Designing a minibinder against a FAS1-like dehydratase domain

A histidine sits in the middle of our site, on a strand where the target offers a binder both backbone hydrogen bonds and nonpolar side chains. The target is a bacterial FAS1-like dehydratase domain-containing protein, and its partner is a 69-residue minibinder. Every structure and outcome we discuss comes from a prediction model, so real binding may differ.

Here is the target: MVDIAQIGYRHPPHSVDVERGRLLFFARTIGETHPIFIDDEAAAAAGLPGLAAPPTYAFSLELDQPKPFAVLEALGVRLDRVLHGTQRFIYHVPICAGDRITLQSVVEDIYEKKDGAMAFIVMRTTATNQRGEIAVEMTKTVVVRQPGSGLRRRQ

And here is the starting binder: GEFFDFSDDELEEIAEEIWEELDDEDFDLDGLPKDEIIAIFLAAAAKSGDPRDIPKIFNKLERALAKRQ

The two are predicted to dock like this:
Amino acid sequence: MVDIAQIGYRHPPHSVDVERGRLLFFARTIGETHPIFIDDEAAAAAGLPGLAAPPTYAFSLELDQPKPFAVLEALGVRLDRVLHGTQRFIYHVPICAGDRITLQSVVEDIYEKKDGAMAFIVMRTTATNQRGEIAVEMTKTVVVRQPGSGLRRRQ
Amino acid sequence: GEFFDFSDDELEEIAEEIWEELDDEDFDLDGLPKDEIIAIFLAAAAKSGDPRDIPKIFNKLERALAKRQ
């Protein structure tokens, strides 16, 4: 059973450098053609310190961590019981090649549905750059199936 | 913006079907760097013609990543 006392849990931050070569591969793979994602001169002309990261790149940084599901594991959640049900983004400033991004997650809410058979966990991850600016806010809802949440069998 | 968004009521209705599909899935991520695999799945999600396939693609990716950690 997921413990509602974990609402407000703040996971330790993780930092990663945005490397140009990996960013370029991401942009080309997802099919981004705008010059600011693939051409250094176009990015510079737009006033950016390096190639811009396309939308969704911060989500790939979150998944590329050594332990991408550490928040759920800290809550005692088995990952084979999870459904990632929603994913939303709020963009503030661009992420660019050469940035150092710090990811930090907070458990914003935990509530139950179906008489406790399903736990809903709302998590927010901020991606903050080396200047202290929030670049992206990522909010997700995961659903966890909880065995034994229904009728207990008597012995 | 939303990338995918089911209401709580929709999640209650569809979750068991999606879990059954995920439980039956055996997806091999062998041979590629993790960041490349993530980009490929995000590209597949972006090209999906049915928005209900997007969360299925991501849940398959995340299940596979969880097995590797």
């Amino acid at each position: 059973m997921v413990d509602i006392a974990q609402i407000g849990y703040r996971h330790p931050p993780h930092s990663v450098d945005v490397e140009r070569g990996r960013l370029l591969f991401f942009a080309r793979t997802i099919g981004e053609t705008h010059p600011i994602f693939i051409d250094d001169e176009a990015a510079a002309a737009a006033g950016l310190p390096g190639l811009a990261a396309p939308p969704t790149y911060a989500f790939s940084l979150e998944l590329d961590q050594p332990k991408p599901f550490a928040v759920l594991e800290a809550l005692g959640v088995r990952l084979d019981r999870v459904l990632h049900g929603t994913q939303r983004f709020i963009y503030h400033v661009p992420i660019c090649a050469g940035d150092r991004i710090t990811l930090q997650s907070v458990v914003e809410d935990i509530y139950e549905k179906k008489d406790g058979a399903m736990a809903f966990i709302v998590m927010r991850t901020t991606a903050t750059n080396q200047r202290g600016e929030i670049a992206v806010e990522m909010t997700k809802t995961v659903v966890v199936r909880q065995p034994g949440s229904g009728l207990r069998r008597r012995q | 913006g939303e990338f995918f968004d089911f209401s709580d009521d929709e999640l209650e209705e569809i979750a068991e079907e999606i879990w059954e599909e995920l439980d039956d899935e055996d997806f091999d991520l062998d041979g590629l760097p993790k960041d490349e695999i993530i980009a490929i799945f995000l590209a597949a999600a972006a090209k999906s013609g049915d928005p209900r396939d997007i969360p299925k693609i991501f849940n398959k990716l995340e299940r596979a990543l969880a097995k590797r950690q």

That histidine is the target's His84. The binder's opening strand pairs with the stretch just after it, its first helix lies against the target's Leu83, Phe120 and Val143, its second covers the target's Phe25 and Phe26, and its third meets His84 itself. Each variant carries substitutions in the binder and is compared with the parent, the best design so far.

We begin with Glu62Met, in the third helix, which is predicted to weaken binding. The glutamate lies against the target's Leu63, Phe69 and His84 and forms a hydrogen bond to the histidine. Methionine keeps the packing but gives up the bond, which suggests that a nonpolar chain meets only part of this position's needs.

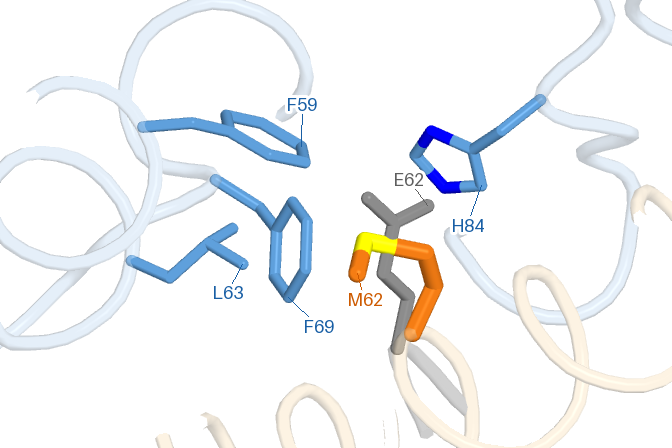
Glu62Met is shown beside the target's Phe59, Leu63, Phe69 and His84, with the old side chain gray, the new one orange and target residues blue. The close-ups each come from a single predicted structure, whose polar contacts are dashed; a bond that most other predictions lack is treated as absent in the text.

Asp5Ser, in the strand, leaves the score essentially unchanged. Aspartate only grazes the target's Thr86, and serine grazes Gly85 and Thr86. The binder's Phe6 gains a backbone hydrogen bond to Gly85, but with no net benefit, so we keep the starting design.

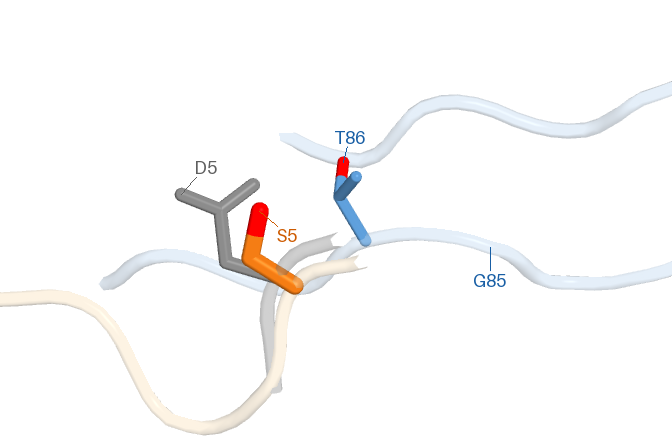
Asp5Ser is shown with the target's Gly85 and Thr86.

Now we combine Glu2Asp, Asp5Ser and Pro55Ala, and the variant is predicted to bind more tightly. Residue 2 still rests on the target's Arg88, and residue 55, in the third helix, still only brushes His84. The Phe6 backbone bond reappears, and the binder's Phe58 gains contact with the target's Gln87. Since the serine alone made no difference, one or both of its companions probably matter, though we cannot separate them. This becomes the parent.

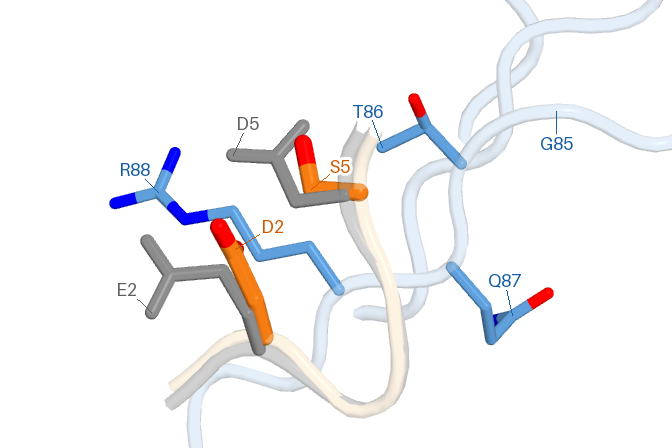
Glu2Asp and Asp5Ser appear with the target's Gly85, Thr86, Gln87 and Arg88.

Gly1Trp, Trp19Glu and Asn59Phe together are predicted to destabilize the complex severely. In the first helix, Trp19 lies across the target's Val82, Leu83, Val143, Val144 and Arg145 and donates a hydrogen bond to the Val82 backbone. Glutamate retains only Arg145, as a salt bridge. In the third helix, phenylalanine loses Asn59's packing and its bond to the target's His84 backbone. The new Trp1 does add contact with the target's Pro55 and Phe89, but the two losses plausibly outweigh it. The parent stays.

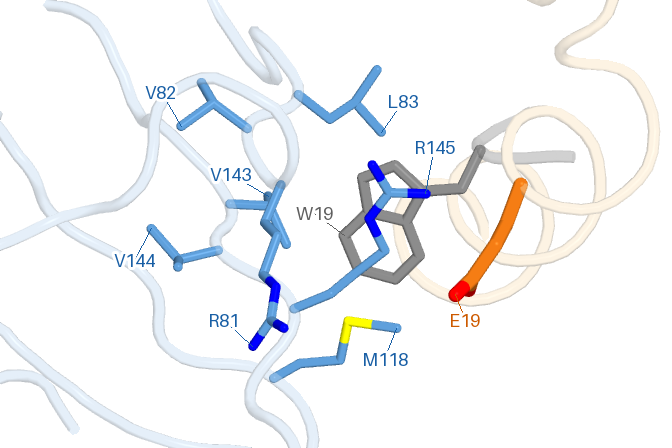
Trp19Glu is drawn among the target's Arg81, Val82, Leu83, Met118, Val143, Val144 and Arg145.

Gln69Glu, at the binder's C-terminus, is predicted to be tolerated, with no real gain. Here the glutamine merely skims the target's loop from Pro66 to Phe69. Glutamate comes near the like charge of the target's Glu73, but a chain end can probably move away cheaply. We do not carry it forward.

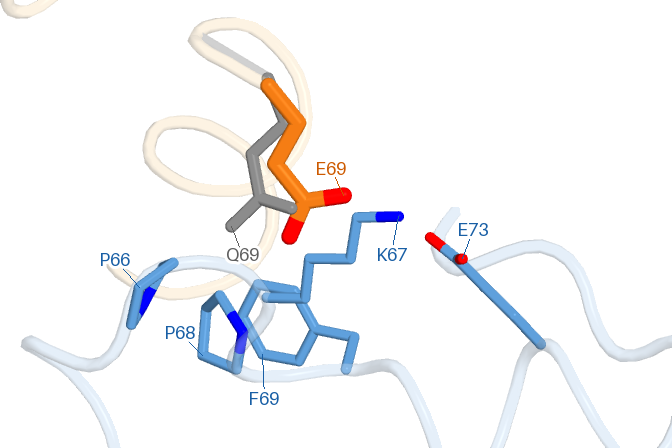
Gln69Glu is shown with the target's Pro66, Lys67, Pro68, Phe69 and Glu73.

Phe6Leu, at the end of the strand, is superior by the score. Both residues make the backbone bond to the target's Gly85, and leucine actually drops one to Thr86. However, the binder's Ser5 now settles against Thr86, and its Leu61 against the target's Leu63. The effect may therefore be indirect, with leucine seating the strand better against the rest of the binder. This is our new parent.

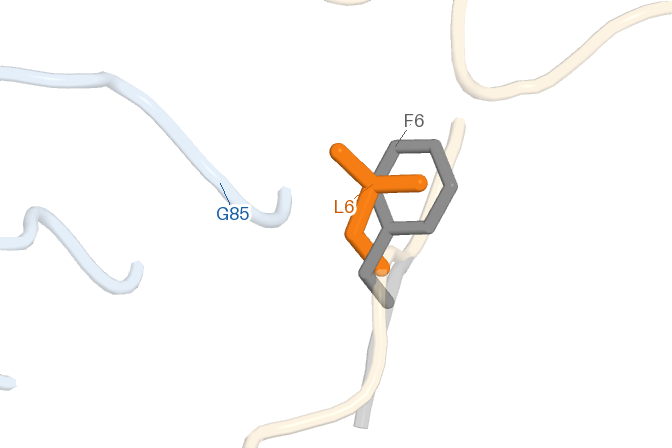
Phe6Leu appears beside the target's Gly85.

With Phe4Leu, Leu6Tyr and Asn59Leu, binding is predicted to weaken sharply. Phe4 spans the target's His84 through Gln87, whereas leucine reaches only Gly85 and Thr86. The backbone bonds from binder residues 1, 4 and 6 all disappear, and Leu59 cannot replace asparagine's bond to the target's His84 backbone. The strand pairing seems to loosen, though no single substitution can be blamed.

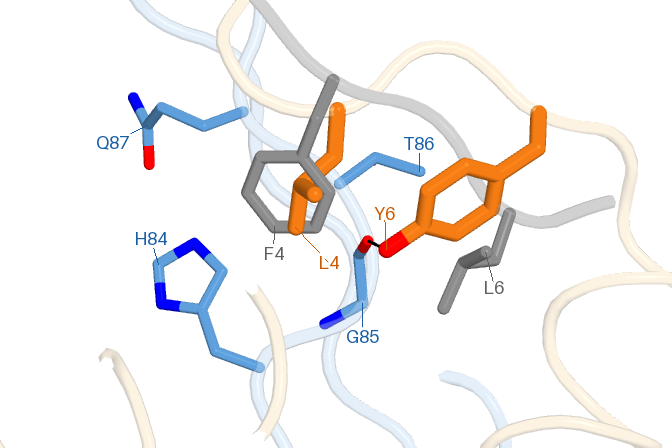
Phe4Leu and Leu6Tyr are shown with the target's His84, Gly85, Thr86 and Gln87.

Asp8Arg, Glu62Asp and Gln69Glu give a variant that is far inferior by the score. The model cannot place it reliably, so we reason from the parent. There Asp8, in the first helix, bonds to the target's Tyr111 and lies against Lys113 and Phe120, and arginine would bring positive charge beside that lysine. Aspartate at 62 may be too short to reach the target's His84. Gln69Glu was neutral in an earlier parent, so suspicion falls mainly on the other two.

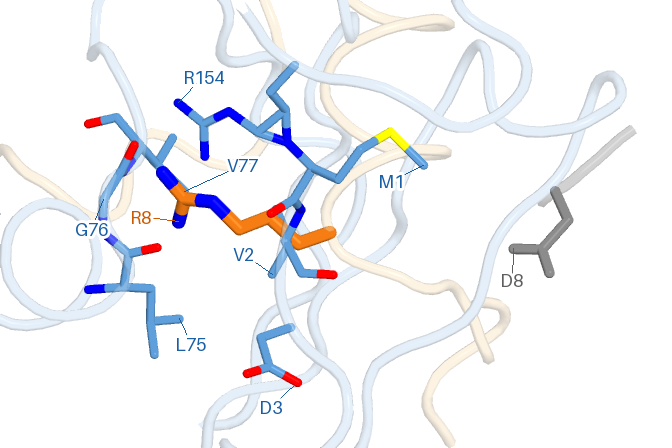
Asp8Arg is laid onto the earlier design's pose, with the target's Met1, Val2, Asp3, Leu75, Gly76, Val77 and Arg154 drawn.

Glu12Arg, a turn further along that helix, is predicted to be highly damaging. Again no dependable binding arrangement emerges. The parent's glutamate lies against the target's Lys113 and Lys114, so reversing its charge probably turns attraction into repulsion.

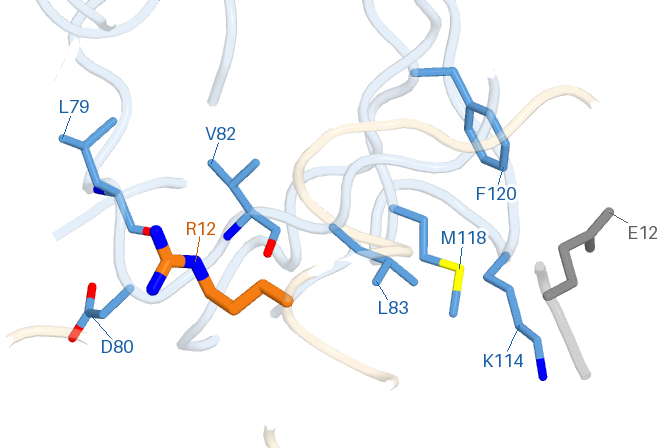
Glu12Arg is overlaid on the earlier design's pose, with the target's Leu79, Asp80, Val82, Leu83, Lys114, Met118 and Phe120.

Next come Asp2Glu, Asp35Ser and Glu62Trp, and this variant is predicted to bind much more weakly. Glu2 rests on the target's Arg88, while serine in the second helix forfeits Asp35's salt bridge with the target's Arg22. Tryptophan keeps a hydrogen bond to His84 and extends to the target's Leu72, Val82 and Lys140. Yet the binder's Phe58 and Leu61 lose contacts. The large ring may displace its own helix, although the missing salt bridge could matter as much.

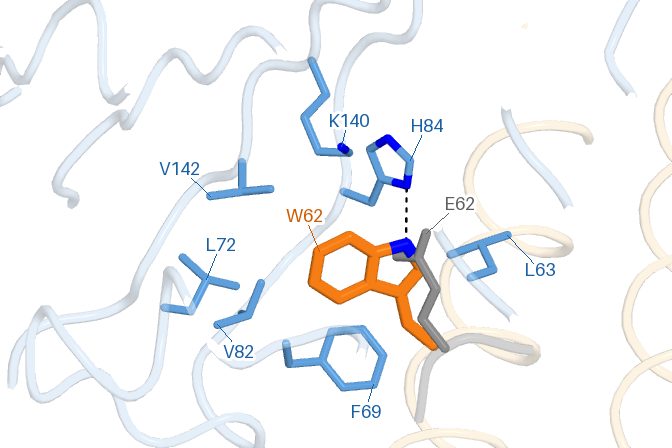
Glu62Trp is shown among the target's Leu63, Phe69, Leu72, Val82, His84, Lys140 and Val142.

Leu6Ala is predicted to destabilize the complex greatly. The backbone bond to the target's Gly85 goes, as do the Ser5 and Leu61 contacts that arrived with leucine. Alanine has the same backbone atoms, so we infer that the side chain helps hold them in position.

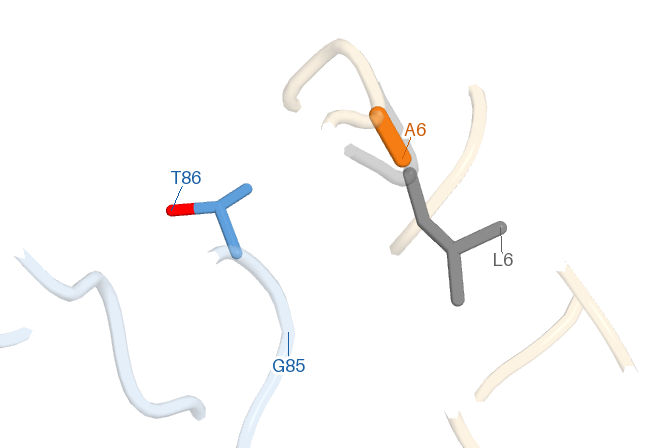
Leu6Ala appears with the target's Gly85 and Thr86.

The combination of Asp2Ser, Leu11Lys and Ile40Met scores far below the parent. Residue 2, and residue 40 in the second helix, hardly meet the target before or after. Leu11, in the first helix, sits against the target's Leu83, Gly85, Phe120 and Val143. Lysine keeps those contacts and adds Thr141, but brings a charge into a largely nonpolar patch, and the binder's Trp19 loses the target's Met118, Val143 and Val144. That makes lysine the likeliest cause, though it is not tested alone.

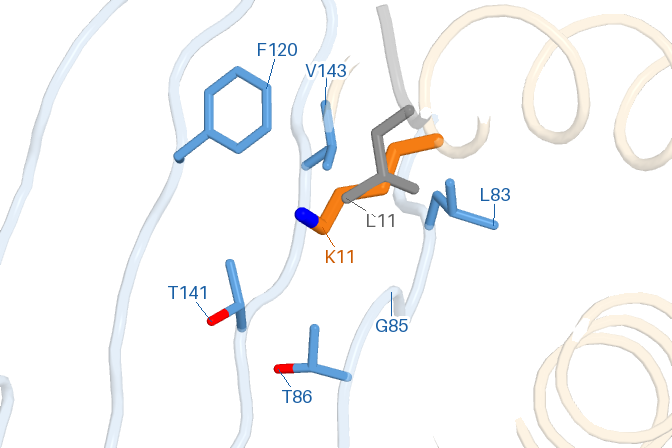
Leu11Lys is drawn with the target's Leu83, Gly85, Thr86, Phe120, Thr141 and Val143.

Leu6Val is predicted to weaken binding, though less than alanine does. The bond to the target's Gly85 survives, and the binder's Asp8, Asp9 and Glu12 gain salt bridges to the target's Lys113. Meanwhile the binder's Phe58 leaves His84 and Gln87, and its Trp19 leaves Met118. Leucine may simply fit best here, with valine and alanine too small and phenylalanine too bulky.

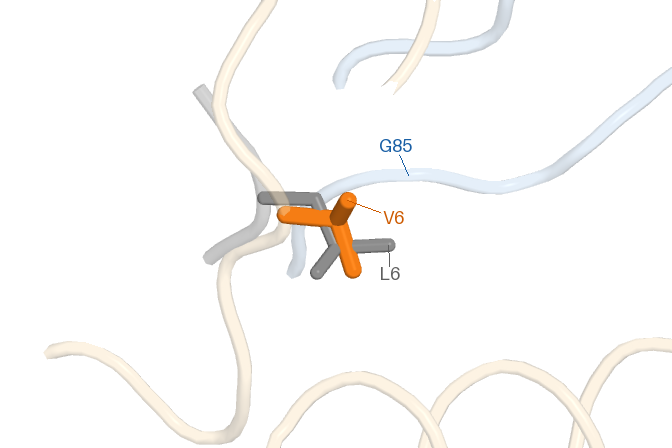
Leu6Val is shown next to the target's Gly85.

Glu36Trp, in the second helix, has no appreciable effect on predicted binding. Both side chains lie against the target's Phe25, and the large ring finds no additional partner, as we might expect at the rim of an interface. The parent keeps its glutamate.

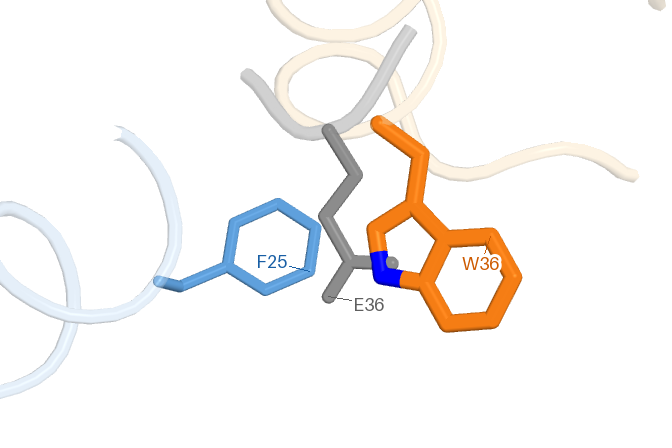
Glu36Trp appears beside the target's Phe25.

Taken together, Lys34Arg, Ala43Leu and Glu62Phe are predicted to be very damaging. In the second helix, Lys34 bonds to the backbone of the target's Leu63 and Gln65, and arginine keeps only the latter bond. Ala43 fits against the target's Thr29 and Ile30, while leucine touches only Ile30. Phenylalanine packs around the target's His84 without a hydrogen bond, and the binder's Phe58 and Leu61 again lose contacts. Any of these could contribute.

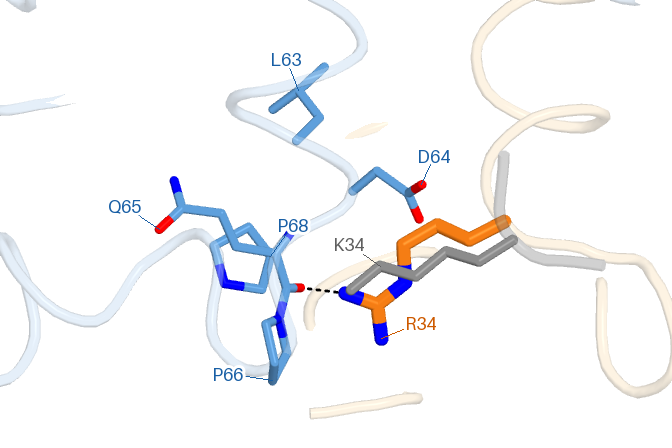
Lys34Arg is shown with the target's Leu63, Asp64, Gln65, Pro66 and Pro68.

With Asp8Val, the model predicts far weaker binding and settles on no trustworthy complex. Valine can neither bond to the target's Tyr111 nor complement the charge of Lys113. This time position 8 changes alone, which supports a need for the carboxylate, although valine also suits a helix poorly.

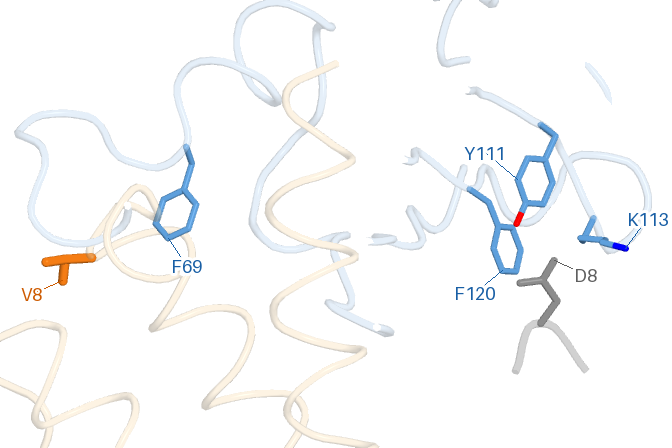
Asp8Val is placed on the earlier design's pose, with the target's Phe69, Tyr111, Lys113 and Phe120.

Phe4Ile, Ala43Thr and Glu62Asn yield a variant that is greatly inferior by the score. Its placement is too uncertain for us to read contacts. Judging from the parent, isoleucine would cover less of the target's strand, threonine might crowd the target's Thr29 and Ile30, and asparagine might fall short of His84.

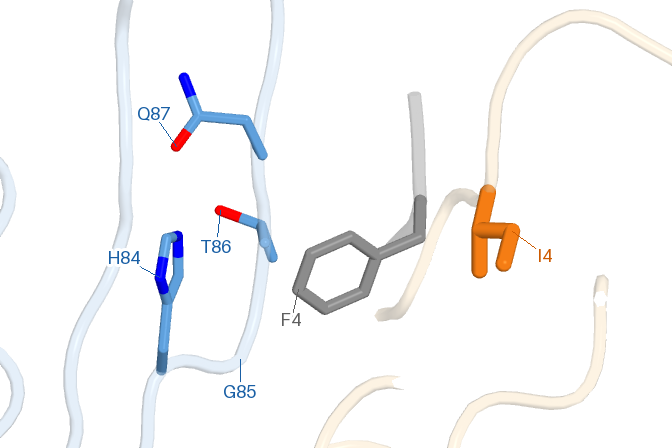
Phe4Ile is superimposed on the earlier design's pose, with the target's His84, Gly85, Thr86 and Gln87.

Glu62Asn by itself is predicted to weaken binding drastically, also leaving no reliable arrangement. It could thus account for the preceding result without its companions. Asparagine is shorter than glutamate and uncharged, while methionine, which keeps the length, costs less. Both reach and polar chemistry seem to count beside the target's Phe69 and His84.

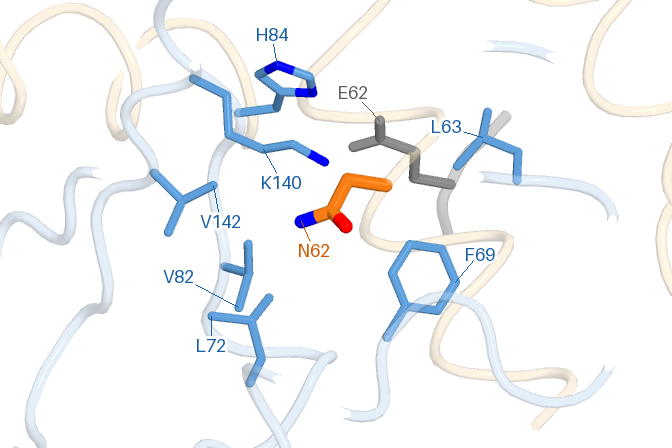
Glu62Asn is laid onto the earlier design's pose among the target's Leu63, Phe69, Leu72, Val82, His84, Lys140 and Val142.

The best design overall carries Glu2Asp, Asp5Ser, Phe6Leu and Pro55Ala. It has a confidently modelled interface and is predicted to bind much more tightly than the starting binder.

Its sequence is: GDFFSLSDDELEEIAEEIWEELDDEDFDLDGLPKDEIIAIFLAAAAKSGDPRDIAKIFNKLERALAKRQ

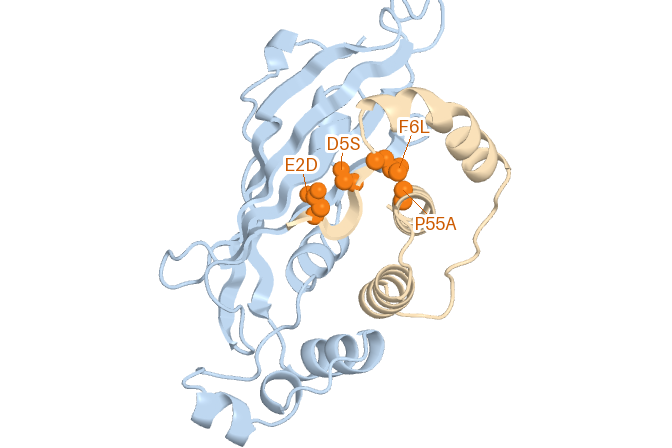
The whole final complex is shown with the target pale blue, the binder pale orange and the side chains that differ from the start as orange spheres.

So what does this target want? The predictions favor a binder strand paired with the target's Gly85, Gln87 and Phe89, with leucine at binder position 6. They favor glutamate at 62, long enough to pack on the target's Phe69 and bond to His84, and acidic residues at 8 and 12, facing the target's Tyr111, Lys113 and Lys114.

From combined substitutions, and so less certainly, they favor keeping the binder's Phe4 along the strand, Leu11 and Trp19 on the nonpolar patch around the target's Leu83 and Val143, and Asn59 bonded to the His84 backbone. The same caution applies to keeping the binder's Lys34, Asp35 and small Ala43. Positions 5, 36 and 69 accept the replacements tried.

The predictions argue against positive charge facing the target's lysines, charge in its nonpolar patch, a smaller or aromatic residue at 6, and a shorter or purely nonpolar one at 62. Above all, they favor keeping the strand pairing and packing intact, since new salt bridges do not rescue the variants that disturb them.